# A nanobody against a Thorarchaeota Roadblock/LAMTOR2 domain

The surface covered by this nanobody had three parts: one face of a helix near the target's N-terminus, a loop rich in aspartate and asparagine, and a patch of strands bearing both hydrophobic and polar side chains. The target was a Roadblock/LAMTOR2 domain-containing protein from Candidatus Thorarchaeota, and the sequence used may be one domain of it. All structures and binding changes described here came from a computational model's assessment of predicted interfaces, and none was measured.

Target sequence: MNSTIGNEWNQLYSNNSKIQAFAVTKDGAIVWQTDNWDLVEDVSTIMKVLKDDKSKVSVGGVKYKKISSSTDSYVATADDNKGHLLIVKIDEAAWAIAFAAPHAVPELSIIDVMKAAIQLINHV

Starting nanobody (VHH, 121 residues): QVQLQESGGGLVQAGGSLRLSCAASRSLSSFLFLNWYRQPPGMQRELVATIFRDGALAYADSVKGRFTISRDRARNTVYLQMNSLKPEDTGVYYCNAFESIGRTPFRDEYWGQGTQVTVSS

The two are predicted to dock like this:
């Protein structure tokens, strides 16, 4: 259990309600996720996509195509513009994973995810 | 289909209080988020308060310390207690709820029709 992650999720949602799901990984495993997004069986695929910088990823049965990435981030949009996958590095061992609604602007929404990730450095 | 119905709006003088209610046609336990939004005159709708399924609460900075969101699961009702009201709190207040389906983060979102709050100076 990690109430710090839950508090940061609540704050993220209150600041940007277009962010509709959230999860955190530690050492390649899900350590926290919102009720509406079960990523346990997808996390190894997500970590490989990040390591290999793949242009496509399937998460929870939804296919996403990469828009942009960096060493610390990965942004993708679901097929049929059904939403956005926003992934941000927290620290050496941990990542934040977020889903944003279709009408969100991923370039703006990822800033809010980055703010949450900064608060979680050394707290995962 | 979920229905949400707000009530409790009205005209109140600055410094006064109102309690808004939102009756849901379904058990509150089925919702991940229960929100109050408001739309001030000529402005976009803005999030005011959230109660999460686990009971955590969140508020917009402009209402912290003055507004309290709560729920009564037995009555399937969410409340917004609004104290120390200001003219800036004037607007239409909407109840909003989100359900999730399956393993995807896609959500069924439900809105009430709104209740008018007018705060006179």
């Amino acid at each position: 259990m990690n109430s710090t992650i839950g508090n940061e999720w609540n704050q993220l949602y209150s600041n940007n309600s277009k962010i509709q799901a959230f999860a955190v990984t530690k050492d390649g495993a899900i350590v926290w996720q919102t009720d509406n997004w079960d990523l346990v069986e997808d996390v190894s695929t997500i970590m490989k996509v990040l390591k290999d910088d793949k242009s496509k990823v399937s998460v929870g049965g939804v296919k996403y195509k990469k828009i942009s990435s960096s060493t610390d981030s990965y942004v993708a949009t679901a097929d049929d513009n059904k939403g956005h996958l926003l992934i941000v590095k927290i620290d050496e061992a941990a990542w934040a994973i977020a889903f944003a609604a279709p009408h969100a602007v991923p370039e703006l929404s990822i800033i809010d995810v980055m703010k949450a990730a900064i608060q979680l450095i050394n707290h995962v | 289909q979920v229905q949400l119905q707000e009530s409790g709006g009205g005209l109140v003088q600055a410094g006064g209080s109102l309690r808004l209610s939102c009756a849901a046609s379904r058990s509150l336990s089925s919702f991940l988020f229960l929100n109050w939004y408001r739309q001030p005159p000529g402005m976009q709708r803005e999030l005011v308060a959230t109660i999460f399924r686990d009971g955590a609460l969140a508020y917009a900075d402009s209402v912290k310390g003055r507004f309290t969101i709560s729920r009564d699961r037995a009555r399937n009702t969410v409340y917004l207690q609004m104290n120390s009201l200001k003219p800036e709190d004037t607007g239409v207040y909407y109840c909003n709820a989100f359900e999730s389906i399956g393993r995807t983060p896609f959500r069924d979102e439900y809105w009430g029709q709104g209740t008018q709050v007018t705060v006179s100076s």

Residues are numbered sequentially along each chain, with no antibody numbering scheme.

In the starting model, binder residues F33, N35, T50 and F52 gathered around Y13 on the target helix, while framework residues L47 and Y37 met target S14 and S17. Binder L32, R53 and S100 lay along the target loop at D35 and N36. CDR3 reached across target Q20, W37, V62, K82 and F99. Each round made one replacement in the incumbent, the best design up to that point, and was compared with it.

## CDR3 beside target Q20

Round 1 tried R107L in CDR3, and scoring suggested much better binding to the target. The arginine had packed against target Q20, on a strand, and the leucine did the same. Elsewhere in CDR3, R103 lost its salt bridge to target D42 and T104 lost its packing on target V62.

The contacts alone did not explain the gain. One reading is that this site needed only a hydrocarbon surface against the glutamine, which leucine could supply without the cost of ordering a long side chain or partly burying a charge. R107L was carried forward in the new incumbent.

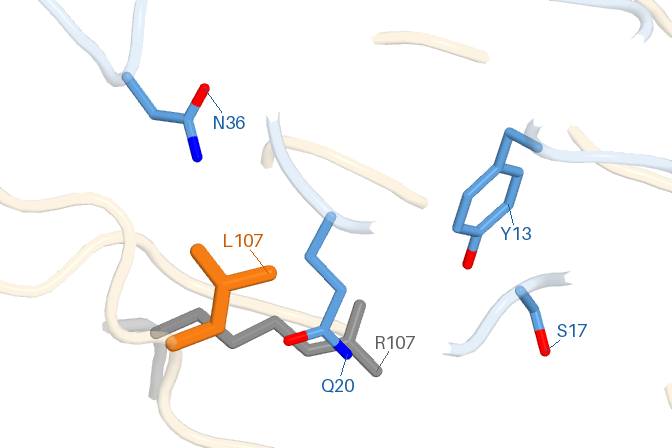
R107L near target Y13, S17, Q20 and N36, with the old side chain in gray, the new one in orange and the target's residues in blue. Each close-up shows one of several predicted models, with close polar atoms joined by dashes; a bond that most other predictions lack is treated as absent in the text.

## CDR1 and CDR2 along the helix and the neighboring loop

Round 2 tested F52N in CDR2, and predicted affinity fell steeply. The phenylalanine had packed on N10 and Y13 of the target helix. The asparagine variant gave no reliable pose, so its contacts could not be read. A small amide in place of a broad nonpolar ring plausibly left too little surface to lie against the helix.

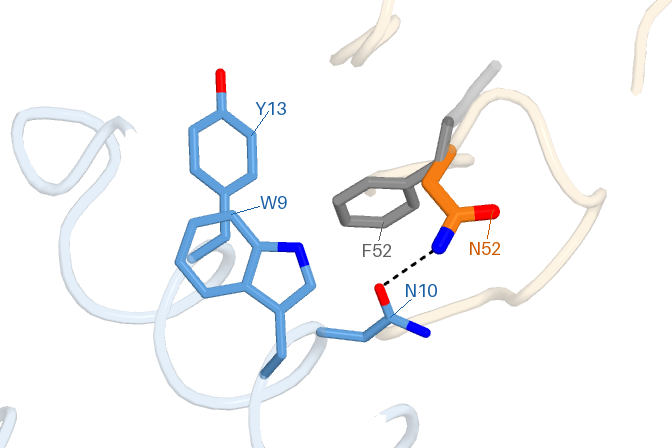
F52N with target W9, N10 and Y13.

For round 3, the computed call on F52Y was that binding was far down. Tyrosine kept the ring that had rested on target N10 and Y13 and added only a hydroxyl, yet this complex could not be placed with confidence either. Aromatic character alone was evidently not enough. The hydroxyl may have lacked room or a hydrogen-bonding partner, though no dependable structure was available to check this.

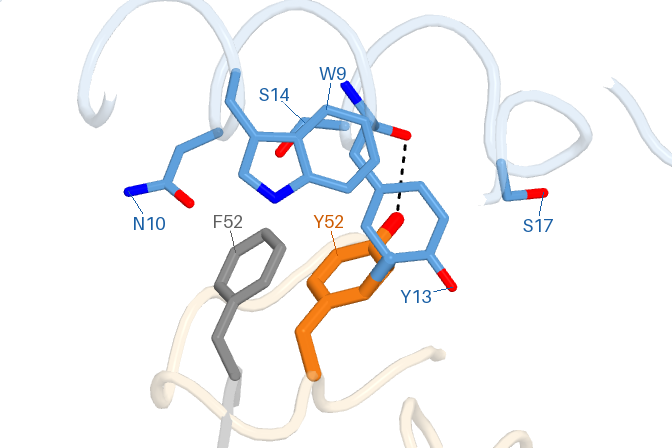
F52Y with target W9, N10, Y13, S14 and S17.

In round 4, the expected effect of A56K, also in CDR2, was weaker binding. The alanine had only grazed target N10. The lysine reached toward target S3 and N7 as well, but all of its contacts were glancing. These neighbors were uncharged, so the lysine probably brought flexibility and charge to the rim of the interface with no salt bridge to repay them.

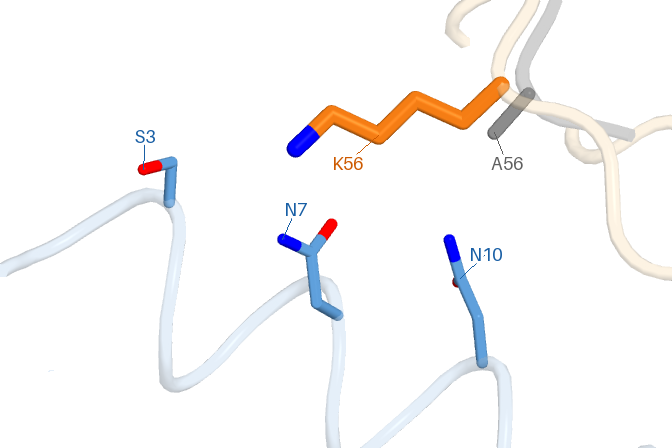
A56K with target S3, N7 and N10.

With F52M in round 5, modelled binding weakened greatly. The methionine kept the phenylalanine's packing on target N10 and Y13 and extended it to W9, so lost contacts did not account for the result. A flexible thioether chain may touch the same residues as a flat, rigid ring while fitting them less closely and giving up more freedom on binding.

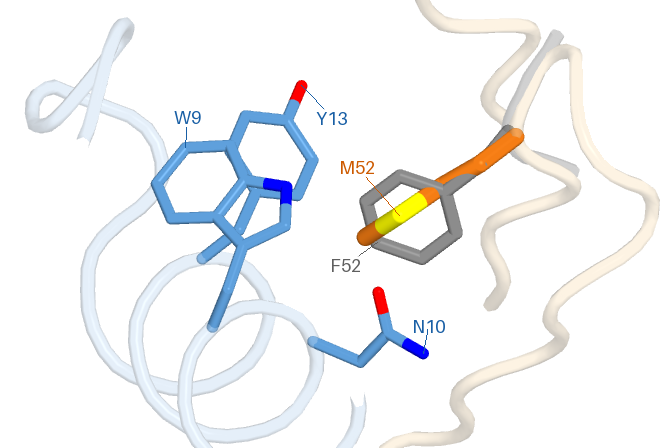
F52M with target W9, N10 and Y13.

Round 6 made the CDR2 replacement T50W, and scoring pointed to far poorer binding. The threonine had packed on target Y13, and the tryptophan variant yielded no trustworthy pose. Position 50 sits on a strand of the nanobody, where the backbone has little freedom to retreat, so an indole there may have been too large to let the helix settle.

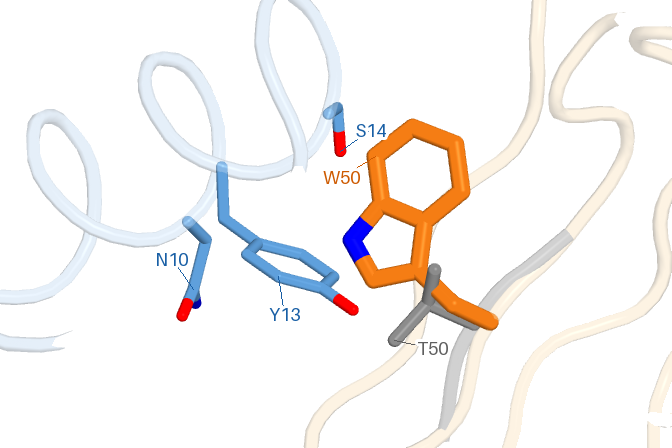
T50W, laid onto the earlier design's pose, with target N10, Y13 and S14.

In round 7, predicted affinity for the N35Y variant, in CDR1, went down sharply. Binder N35 had made a hydrogen bond to target Y13, and with tyrosine in its place the binding mode was uncertain. Tyrosine can also form hydrogen bonds, but its hydroxyl lies much farther from the backbone than an asparagine amide. It probably could not reproduce the bond, and its ring may have crowded the target's tyrosine.

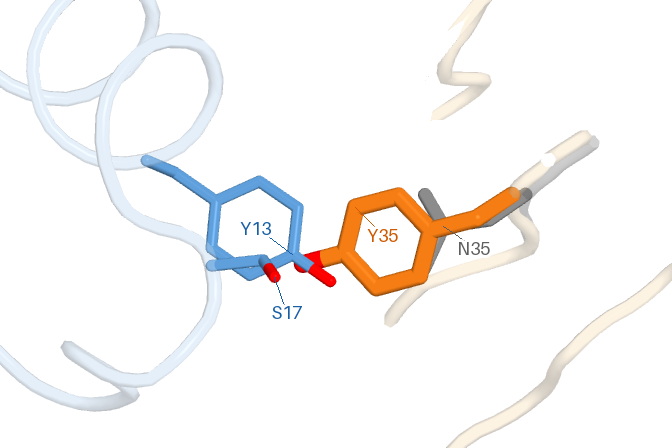
N35Y, laid onto the earlier design's pose, with target Y13 and S17.

Round 8 turned to L32R in CDR1, and the prediction was a large drop in binding. In the incumbent, the leucine had packed on N36 of the target loop. The arginine packed on target T34, D35 and N36 and formed a salt bridge with D35, while binder R53 also gained packing on D35.

These richer contacts did not explain the loss. Binder R53 had been paired with D35 in the starting model, so a second arginine may have concentrated too much positive charge around that carboxylate. An exposed salt bridge also often returns little once the cost of stripping water from both partners is paid.

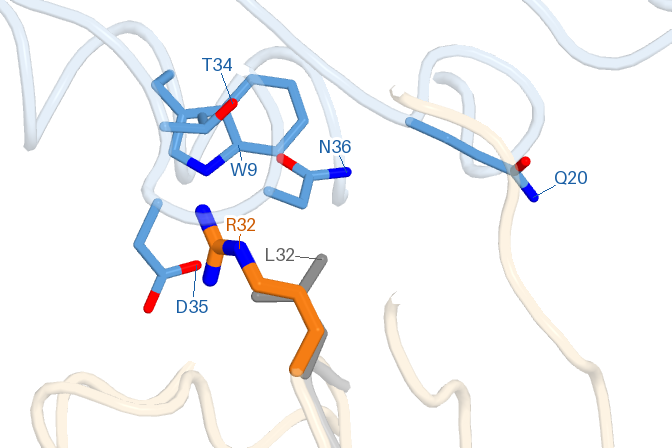
L32R with target W9, Q20, T34, D35 and N36.

In round 9, the likely effect of F52L, as modelled, was much weaker binding. Where phenylalanine had packed on target N10 and Y13, leucine merely brushed W9 and N10 and no longer reached Y13. Taken with the methionine result, this suggested that hydrophobicity could not substitute for the ring's shape and reach.

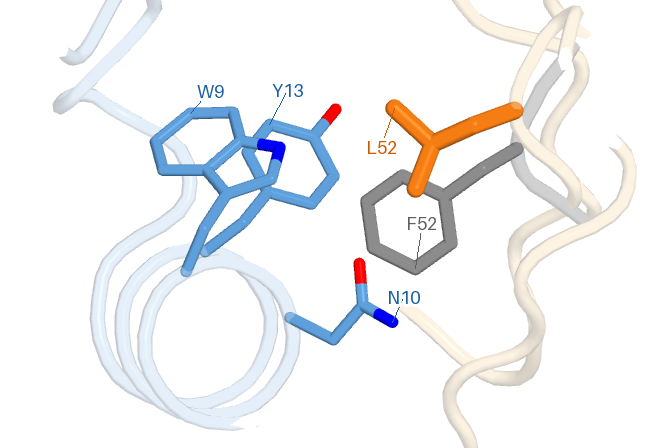
F52L with target W9, N10 and Y13.

With F52S in round 10, predicted binding fell a long way. Serine removed nearly all of the side chain that had covered target N10 and Y13, and the model found no convincing arrangement of the two proteins. As with asparagine, a small polar group seemed unable to stand in for the ring.

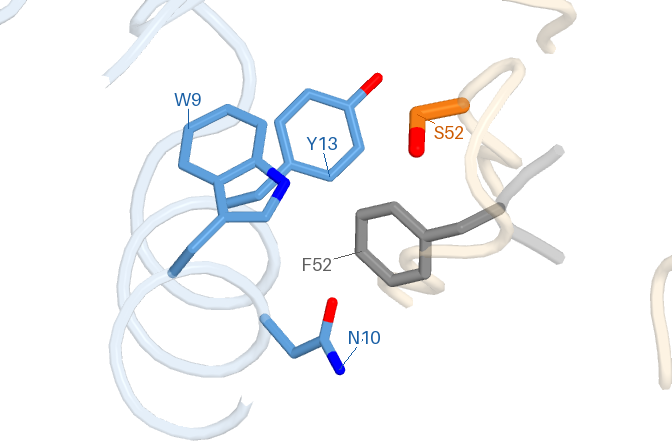
F52S with target W9, N10 and Y13.

Scoring T50Y in round 11 suggested much poorer binding. The threonine had packed only on target Y13. The tyrosine packed on N10, Y13 and S14, and made hydrogen bonds to S14 and to the backbone of N10. At the same time, binder F52 lost its packing on target N10 and gained packing on W9.

The new ring may have won its contacts by displacing F52 from a better position. That could be only part of the explanation, since tryptophan had also fared badly here with no readable pose, but both results were consistent with limited space at position 50.

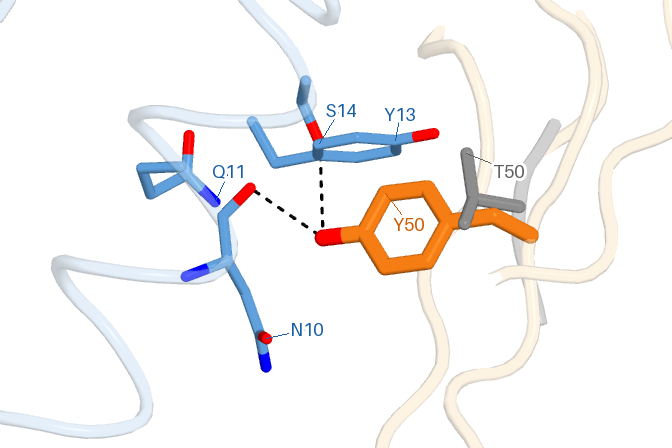
T50Y with target N10, Q11, Y13 and S14.

In round 12, predicted affinity for the N35W variant dropped heavily. The replacement removed the amide that had hydrogen-bonded to target Y13, and no pose could be assigned with confidence. Both large aromatics tried here therefore behaved alike. Whether the lost bond or the added bulk mattered more remained open, because each replacement changed both.

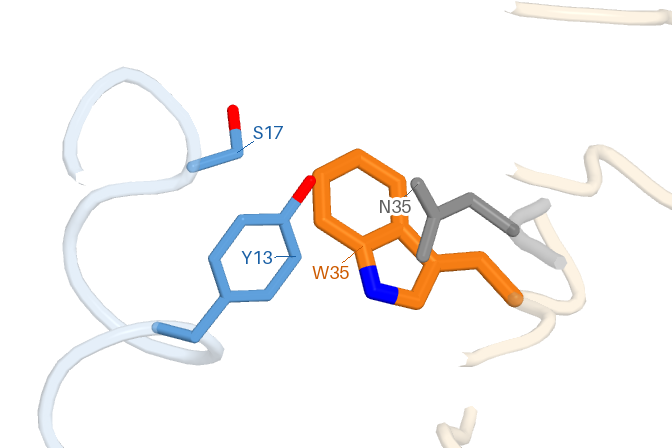
N35W with target Y13 and S17.

## CDR3 on the strand patch

For round 13, the model's call on P105F was that binding was down. The proline, in CDR3, had packed on target W37 and F99. Phenylalanine kept those contacts and added target A21, and binder F52 picked up packing on target W9. However, binder R103 lost the salt bridge to target D38 that it held in the incumbent.

An aromatic side chain was a reasonable chemical match for this hydrophobic patch, but proline also restrains the backbone. Removing it may have loosened or shifted CDR3, which would fit the loss of a salt bridge two residues away.

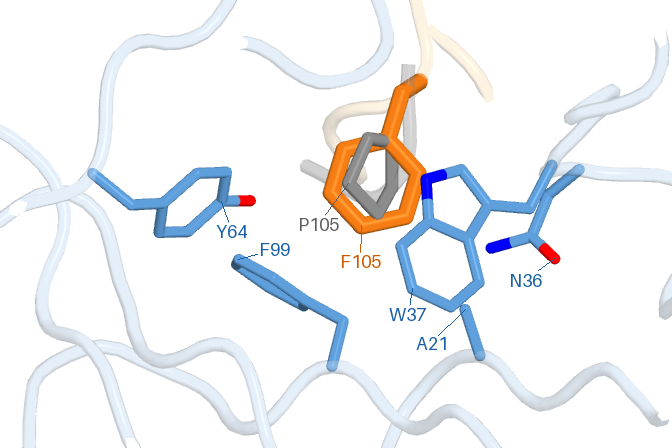
P105F with target A21, N36, W37, Y64 and F99.

## Positions 50, 32 and 52 at the helix and loop

In round 14, the expected effect of T50I was that binding became far weaker. Isoleucine retained the threonine's packing on target Y13 and added S14, so the contacts offered no clear cause. It is branched like threonine, but somewhat larger and without the hydroxyl. All the replacements tried at this position were larger than threonine, which suggested a tight size limit, although a role for threonine's own hydroxyl could not be excluded.

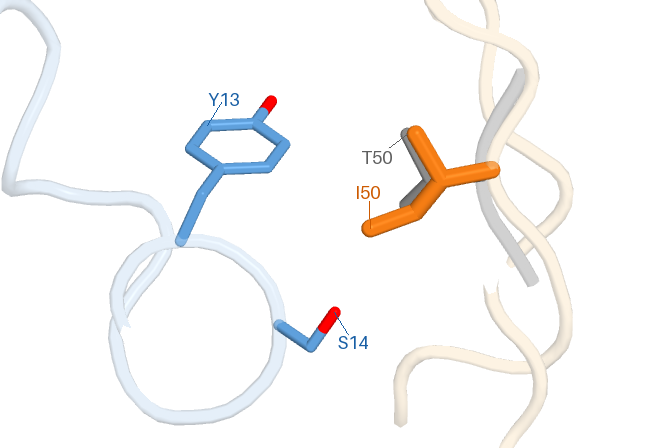
T50I with target Y13 and S14.

With L32V in round 15, predicted binding improved. Valine packed on target N36 just as leucine had, so the difference did not show in the contacts. A shorter side chain with fewer conformations may have sat more easily against the loop. That reading also fitted the poor result for the long, flexible arginine at this position. L32V joined R107L in the new incumbent.

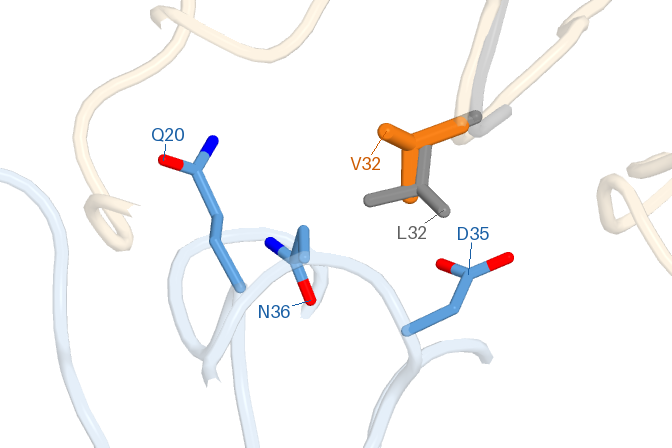
L32V with target Q20, D35 and N36.

Round 16 repeated F52N, now on the incumbent carrying V32, and scoring suggested far poorer binding. This time a pose was obtained. The asparagine made only marginal contact with target W9 and N10, and the phenylalanine's packing on N10 and Y13 was gone. This supported the earlier inference that a small amide could not cover this stretch of helix.

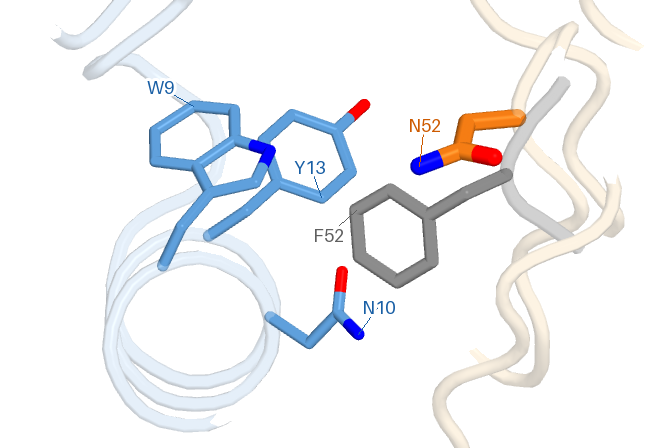
F52N with target W9, N10 and Y13.

## The resulting complex

The best design overall was the one from round 15, carrying L32V and R107L. Its predicted binding was far better than that of the starting nanobody, and its interface was modelled with confidence.

Final nanobody: QVQLQESGGGLVQAGGSLRLSCAASRSLSSFVFLNWYRQPPGMQRELVATIFRDGALAYADSVKGRFTISRDRARNTVYLQMNSLKPEDTGVYYCNAFESIGRTPFLDEYWGQGTQVTVSS

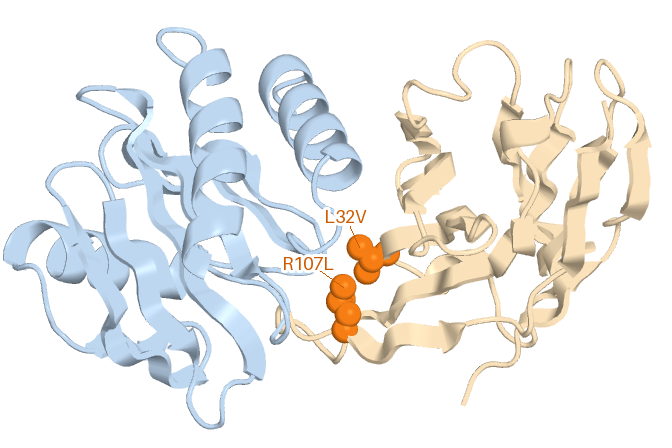
The whole final complex, with the target in pale blue, the binder in pale orange and the side chains that differ from the start as orange spheres.

## What the target wants from a binder

The predictions favored a close fit around Y13 of the target helix, with binder F33, T50 and F52 packing on it and N35 supplying a hydrogen bond. Position 52 wanted phenylalanine, as polar, aliphatic and sulfur-containing side chains, and even tyrosine, were all predicted to bind far worse. Positions 35 and 50 wanted their small polar residues, and every bulkier one tried was heavily disfavored.

At the edges of that core, the predictions favored modest nonpolar side chains: valine at binder position 32 against target N36, and leucine at 107 against target Q20. Alanine was preferred to lysine at 56. On the strand patch, proline was preferred to phenylalanine at 105, against target W37 and F99.

Other contacts in the final model were never tested by replacement. Binder F106 packed on target V62, K82 and F99, and F98 and F33 packed on Q20, with F33 also reaching W9. Framework L47 and Y37 met target S14 and S17, while R53 and R103 formed salt bridges with target D35 and D38.

The predictions argued against adding bulk beside target Y13, placing long cationic side chains at binder positions 32, 56 or 107, and choosing a replacement simply because it touched more of the target. Several variants gained contacts and lost predicted affinity, whereas both retained replacements were smaller than the residues they succeeded and touched the same target partners.